# Sequence changes in a nanobody against Lachnospiraceae glutaredoxin

Target, glutaredoxin from Lachnospiraceae: MRVTLIGSHLCPDTVAAMNRLLAEGAEIEYKDILSCHRDLREYLNLRDNSPVFDEVRGTDRLGVPCFITEDGTVTLDIADVLGHR

Starting nanobody, numbered sequentially along the chain: EVQLQASGGGFVQPGGSLRLSCAASGYTSNFLLMGWFRQAPGKEREFVSAIDIRSPSITYYADSVKGRFTISRDNSKNTVYLQMNSLRAEDTATYYCAPHRVRRSGSPPPSYDYWGQGTQVTVSS

Predicted structure:
């Protein structure tokens, strides 16, 4: 499967998500928001505009890790990437 | 242009230890994660471990090896190691080093055919 992972190498939940996706054999595009401004800007656009971030905006939470599935669905729940079991 | 050489396999009793090495020659800056896969006869290749090339304190492990295997990198030698402790019969496999299917935004995907011959690990009583 293919997935975009948006997060930070300083975020333990991002590291755990990467670990799980690697174990599942996923093809991963990784966007580390602390590594370059391009990845940060893409994240900010999602945080500002996506309904998935409605409960995140205005709080001190970042809403990472964030996943974009191959069909373009944005989700904060890794179960949506791996399918419901 | 990039060559990956796995070595250090062998025969070992259960509970024993081995240290695998993966030496890279050539330019590896496009790789985000380097690490290890293994394949036992009649099984598909499976993920074992990975290390972040630019931030080597960031490591990843399959559940089956957590706490027993340790991946590390020698920054000066462009070499990745896998220390395998408390080895079990089910760890018997050919071990391969390769970049993982992870890319950074804005980079071309790495060429996928860097798999070498691998190194055999046999754990037998």
């Amino acid at each position: 499967m293919r997935v975009t992972l948006i997060g930070s190498h300083l975020c333990p939940d991002t590291v755990a998500a990467m670990n799980r996706l690697l174990a599942e054999g996923a093809e991963i595009e990784y966007k580390d928001i602390l590594s370059c401004h391009r990845d940060l800007r893409e994240y900010l656009n999602l945080r500002d505009n996506s309904p998935v971030f409605d409960e995140v905006r205005g709080t001190d939470r970042l809403g990472v890790p964030c996943f974009i599935t191959e069909d373009g669905t944005v989700t904060l729940d890794i179960a949506d990437v791996l399918g419901h079991r | 242009e990039v060559q990956l050489q796995a070595s250090g396999g062998g025969f070992v009793q259960p509970g024993g230890s081995l240290r695998l090495s993966c030496a890279a020659s050539g330019y590896t800056s496009n790789f985000l994660l380097m690490g290890w896969f293994r394949q036992a006869p009649g099984k598909e290749r499976e993920f074992v471990s990975a290390i972040d090339i630019r931030s080597p304190s960031i490591t990843y492990y399959a559940d089956s090896v957590k706490g027993r295997f340790t991946i590390s990198r020698d920054n000066s030698k462009n070499t990745v190691y896998l220390q395998m402790n408390s080895l079990r019969a089910e760890d018997t496999a050919t071990y391969y080093c390769a970049p993982h299917r992870v890319r950074r935004s804005g980079s071309p995907p790495p060429s996928y055919d860097y798999w070498g011959q691998g190194t055999q690990v046999t754990v037998s009583s």

All structures and effects of sequence changes are inferred from computational predictions rather than measured.

(1) Predicted binding after L32→D/R101→Y/G106→A is greatly reduced. In the starting design, the first parent, CDR1 residue L32 rests against target Y30. In CDR3, R101 forms a salt bridge with target E27 and a backbone hydrogen bond with I28, while G106 grazes target R38. The variant cannot be placed reliably, so lost charge pairing and hydrophobic contact are only possible causes.

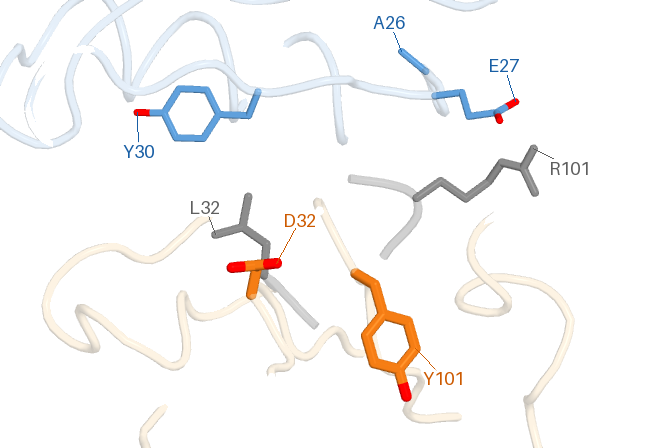
R101→Y and L32→D on the parent's pose, with old side chains gray, new ones orange and target A26, E27 and Y30 blue. These views use one predicted model apiece and draw its polar contacts as dashes; a bond that most other predictions lack is treated as absent in the text.

(2) Per the model, binding after L33→I/V102→I/S105→H moves sharply downward. The parent's L33 contacts target L22, V102 contacts target M18 and I28, and S105 lies against target K31 while hydrogen-bonding to D39. No dependable pose remains to show whether the reshaped hydrophobic residues or the larger histidine fit poorly.

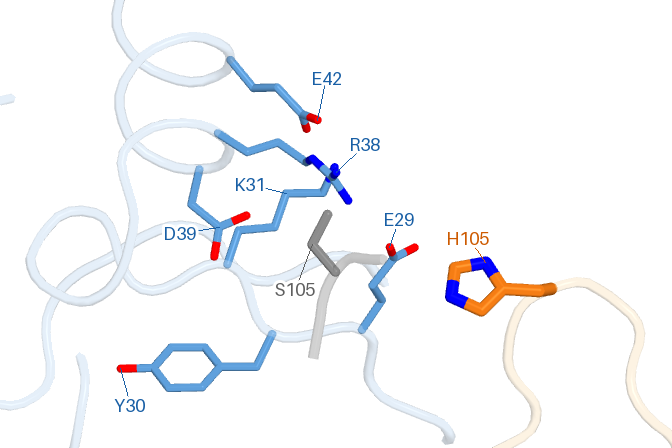
S105→H on the parent's pose, near target K31, R38 and D39.

(3) Adding D52→M/P56→E/R104→L should make predicted binding weaker. In CDR2, M52 gains a faint contact with target Y30, as does E56 with target H9 and L10. Binder L104 brushes only Y30, where arginine also reached target D32 and S35. Elsewhere, R101 loses its salt bridge to target E27, which may outweigh these marginal gains.

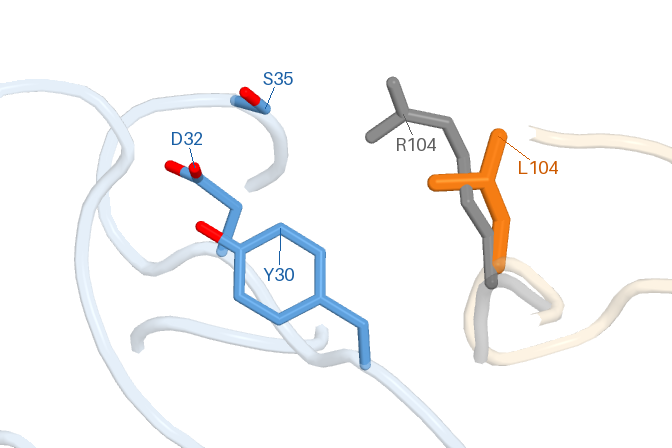
R104→L beside target Y30, D32 and S35.

(4) For L32→W/R103→M/S105→D, the computed binding verdict is strongly unfavorable. Binder W32 contacts target D32 as well as Y30, and D105 trades serine's partners for a salt bridge and hydrogen bond with target R38. M103 keeps the backbone bonds to target I28 and Y30 but lacks arginine's salt bridge to E29. Binder R101 also loses its packing on E27 and backbone bond to I28, suggesting that the new contacts cannot replace a close fit along this target strand.

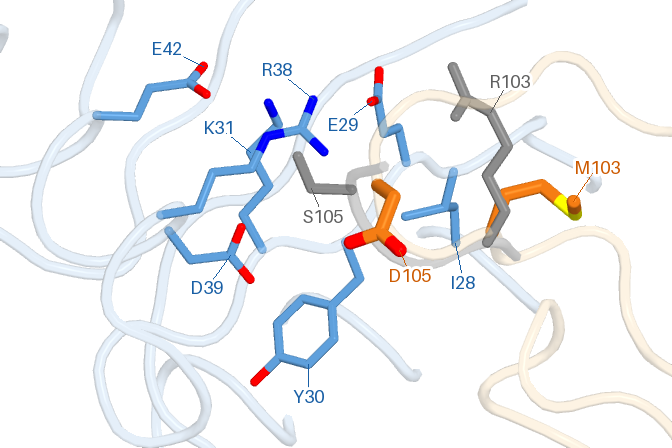
R103→M and S105→D with target I28, E29, Y30, R38 and D39.

(5) Modelled binding after R101→E/R104→W/S105→G is much reduced, and the binder's placement is uncertain. Glutamate at 101 would face target E27 with a like charge, and glycine lacks the hydroxyl that S105 offers target D39. Either could matter, as could tryptophan's bulk near target Y30.

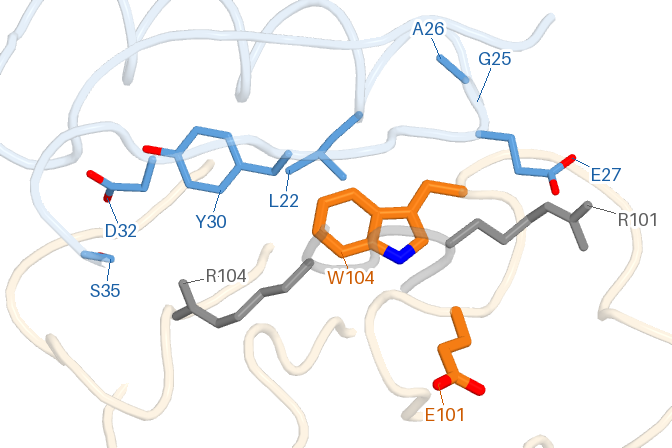
R104→W and R101→E on the parent's pose, near target E27, Y30 and D32.

(6) With H100→F/R101→G/V102→I, predicted binding falls far below the parent's. The original binder side chains lie against target L22, E27 and the M18/I28 pair, respectively. The variant has no trustworthy pose, but glycine removes a positive charge and may loosen a backbone that pairs with the target.

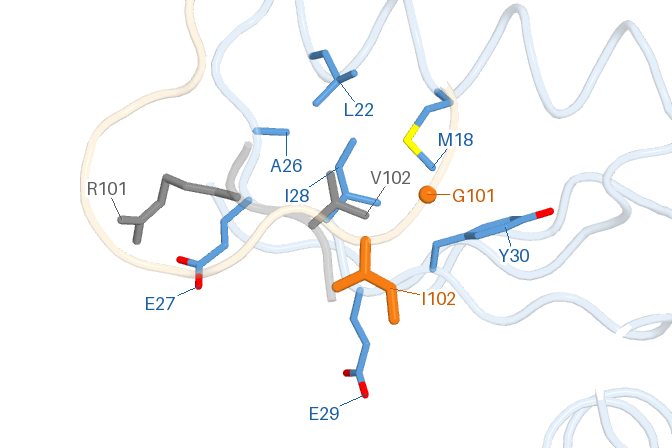
V102→I and R101→G with target M18, L22, E27 and I28.

(7) Introducing R101→W/V102→W is expected to make binding much weaker. No clear binding arrangement emerges. The changes remove the charge facing target E27 and put a large ring where valine fits against target M18 and I28, possibly crowding the paired backbones.

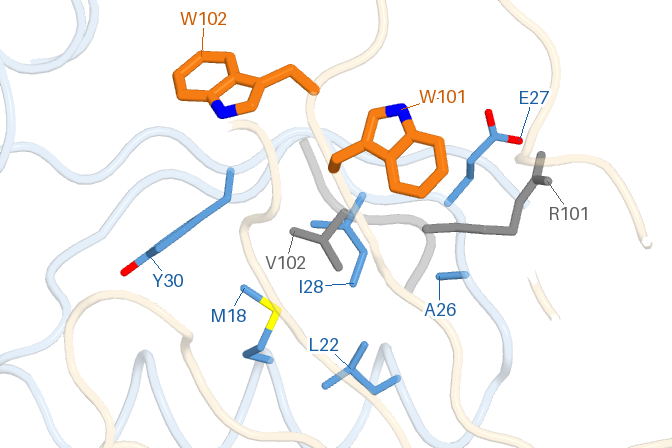
V102→W and R101→W on the parent's pose, near target M18, E27 and I28.

(8) Looking at D52→Y/R101→K/R104→L, the predicted binding verdict is unfavorable. Binder K101 preserves arginine's interactions with target E27 and I28, consistent with a preference for positive charge here. Y52, like aspartate, makes no lasting contact, and L104 retains only a light touch on target Y30. These contacts do not explain the decline.

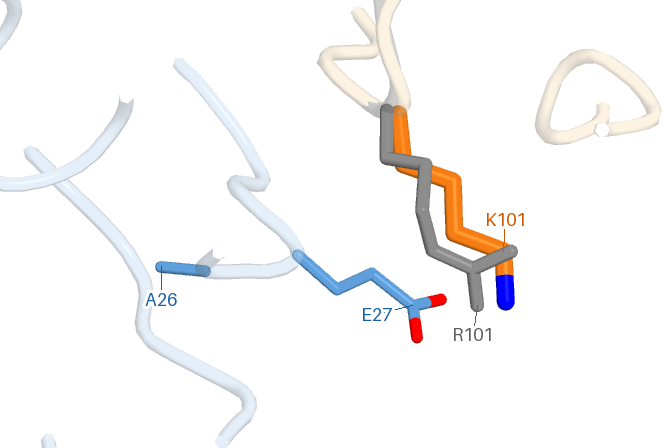
R101→K beside target A26 and E27.

(9) Computed binding after L32→G/R101→Q/R103→G is greatly reduced, with no reliable pose. The binder gives up the leucine against target Y30 and both arginines that pair with target E27 and E29. Neutral glutamine and glycine probably complement this acidic strand poorly.

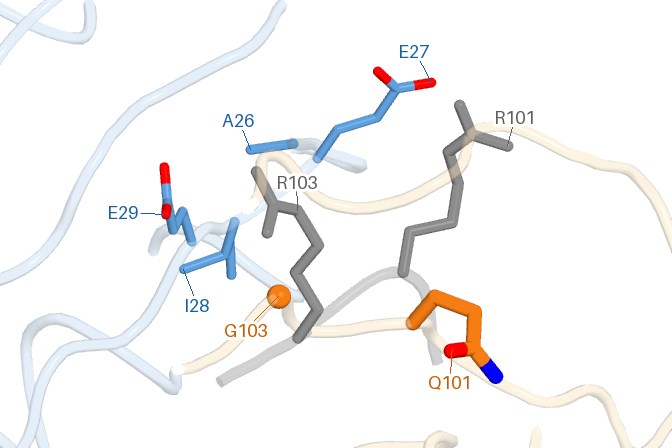
R103→G and R101→Q with target E27, I28 and E29.

(10) Per the model, binding after L33→V/D52→M/R104→L moves upward, and this variant becomes the parent. The shorter V33 only grazes target L22, M52 and L104 lightly touch target Y30, and binder L32 loses its close contact with that ring. The contacts offer no clear reason for the gain. Variant 3 shares the changes at 52 and 104, so the difference lies in adding V33, keeping P56, or both.

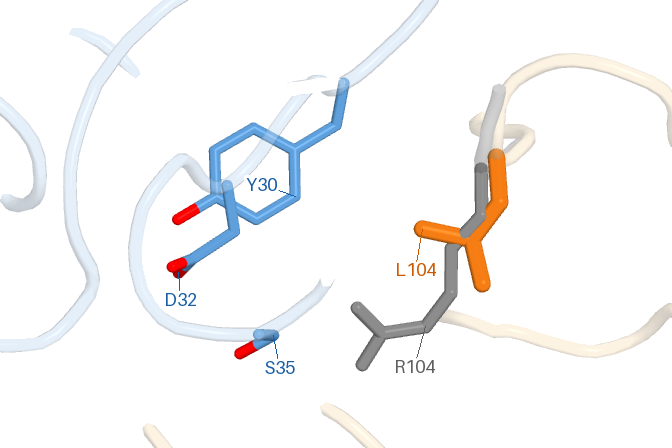
R104→L near target Y30, D32 and S35.

(11) Adding R101→W/V102→S should make modelled binding far weaker. In the parent, R101 pairs with target E27 and V102 sits against target I28. The variant cannot be positioned with confidence, plausibly because tryptophan lacks the charge and serine offers little hydrophobic surface.

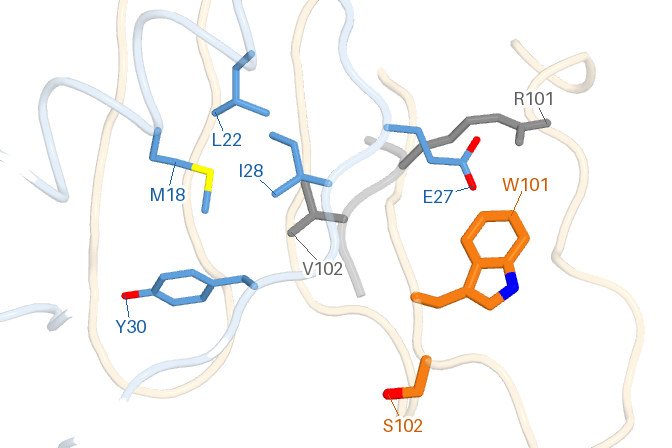
R101→W and V102→S on the parent's pose, near target M18, E27 and I28.

(12) For L32→F/I58→V, the predicted binding verdict is favorable, and both changes are carried forward. Binder F32 has no persistent contact where leucine skimmed target Y30, and V58 keeps target V15 but loses H9. Elsewhere, L104 settles against Y30, while S105 loses a hydrogen bond to target E29. Any benefit may therefore be indirect, through better coverage of the tyrosine.

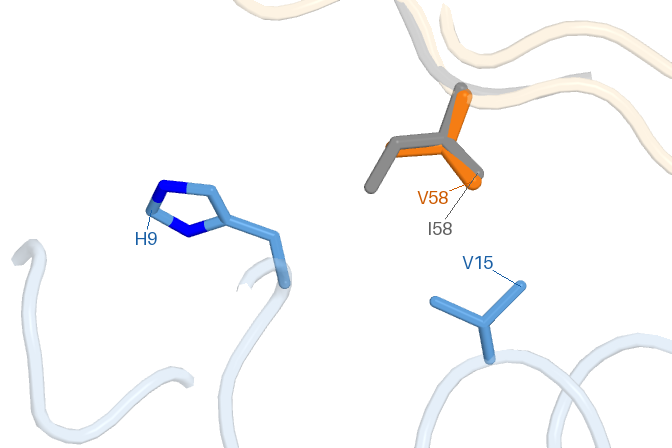
I58→V beside target H9 and V15.

(13) Predicted binding after V58→I/S111→N/Y112→H is essentially unchanged, and the parent is retained. Isoleucine's extra carbon restores contact with target H9 alongside V15, while binder positions 111 and 112 make no stable contact before or after. The added packing brings no evident gain in this combination.

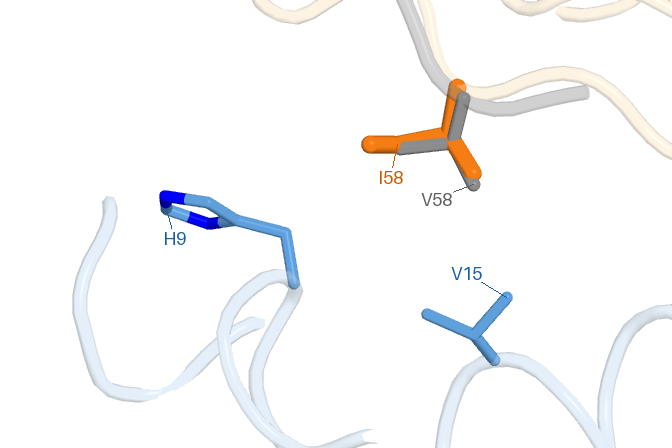
V58→I beside target H9 and V15.

(14) With M52→T/R103→Q, computed binding drops steeply and the pose becomes uncertain. In this parent, M52 lies against target Y30 and R103 forms its salt bridge with target E29. Threonine may be too short to reach the ring, and glutamine cannot supply the charge.

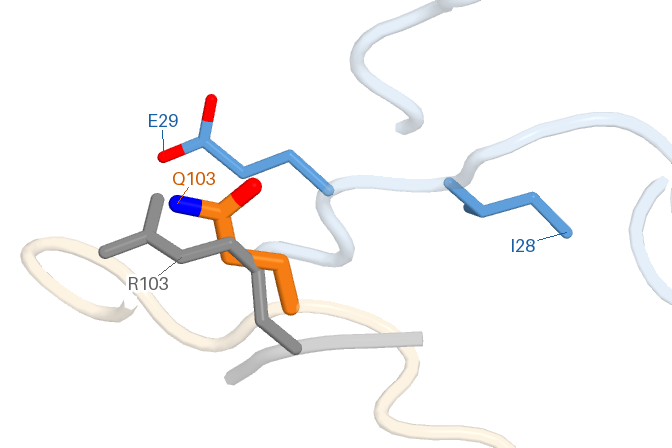
R103→Q beside target I28 and E29.

(15) Introducing P56→G/H100→L/S111→N is expected to weaken binding greatly. Glycine loses the contact that binder P56 makes with target H9, L100 meets target L22 as histidine did, and N111 remains uninvolved. Binder V33 also loses its packing with L22, while S105 gains packing with target K31. Since S111→N appears in the neutral variant 13, it is a less likely cause than losing proline's contact and rigidity.

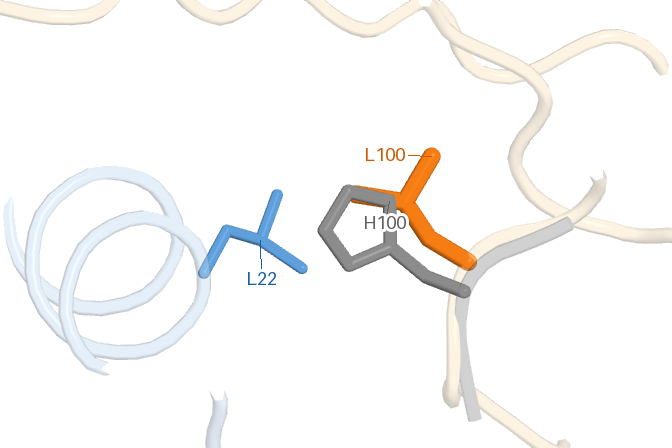
H100→L beside target L22.

(16) Looking at S57→G/V58→I/H100→L, the modelled binding verdict is favorable, making this the parent. Binder I58 regains target H9, L100 holds target L22, and position 57 still has no steady contact. F32 now rests on target Y30 as L104 loses that packing, V33 loosens from L22, and R103 approaches the like-charged target R2. Glycine may let CDR2 adjust, although no change is isolated. Leucine's acceptability at 100 here further implicates P56→G in variant 15.

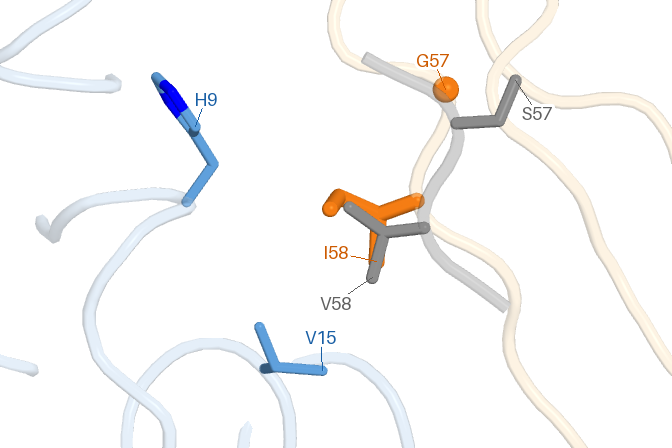
V58→I and S57→G near target H9 and V15.

(17) Predicted binding after L100→W/V102→T/R103→K is greatly reduced, leaving no dependable pose. Tryptophan may crowd target L22, threonine brings a hydroxyl toward hydrophobic target I28, and lysine may not reproduce arginine's geometry at target E29. Keeping a positive charge at 103 is insufficient in this combination.

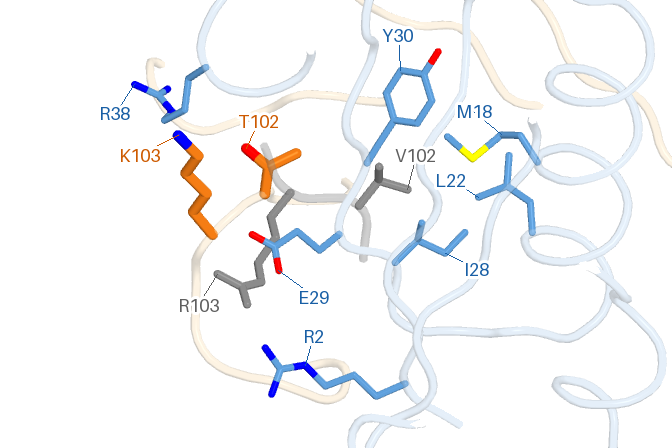
R103→K and V102→T on the parent's pose, near target R2, I28, E29 and Y30.

Variant 16 is the best design overall, with a confidently modelled interface and far better predicted binding than the start. It carries L32→F/L33→V/D52→M/S57→G/H100→L/R104→L, with position 58 back at isoleucine.

Final sequence: EVQLQASGGGFVQPGGSLRLSCAASGYTSNFFVMGWFRQAPGKEREFVSAIMIRSPGITYYADSVKGRFTISRDNSKNTVYLQMNSLRAEDTATYYCAPLRVRLSGSPPPSYDYWGQGTQVTVSS

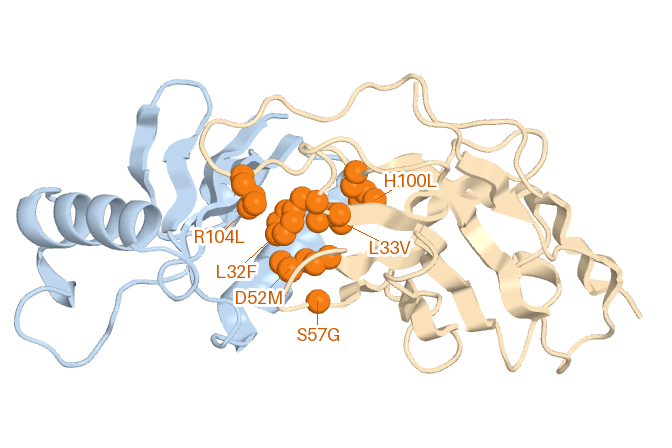
The final complex, with the target pale blue, the binder pale orange and side chains that differ from the start as orange spheres.

The predictions favor a binder whose CDR3 pairs with the target strand from E27 to Y30. Arginines at 101 and 103 complement target E27 and E29 while their backbones bond to I28 and Y30, and a compact valine at 102 fits against I28. Binder S105 adds a hydrogen bond to target D39.

Around this core, the predictions favor hydrophobic side chains: binder F32 and M52 on target Y30, P56 and I58 on target H9, and L100 on target L22. Binder F47, Y60 and Y61 engage the target helix from V15 to A23, although alternatives there are untested.

The predicted gains come from combined changes around the core. The changes to avoid are replacements of binder R101, V102, R103, S105 or P56. Every variant that alters one of them, even conservatively, fares worse, though always alongside other changes.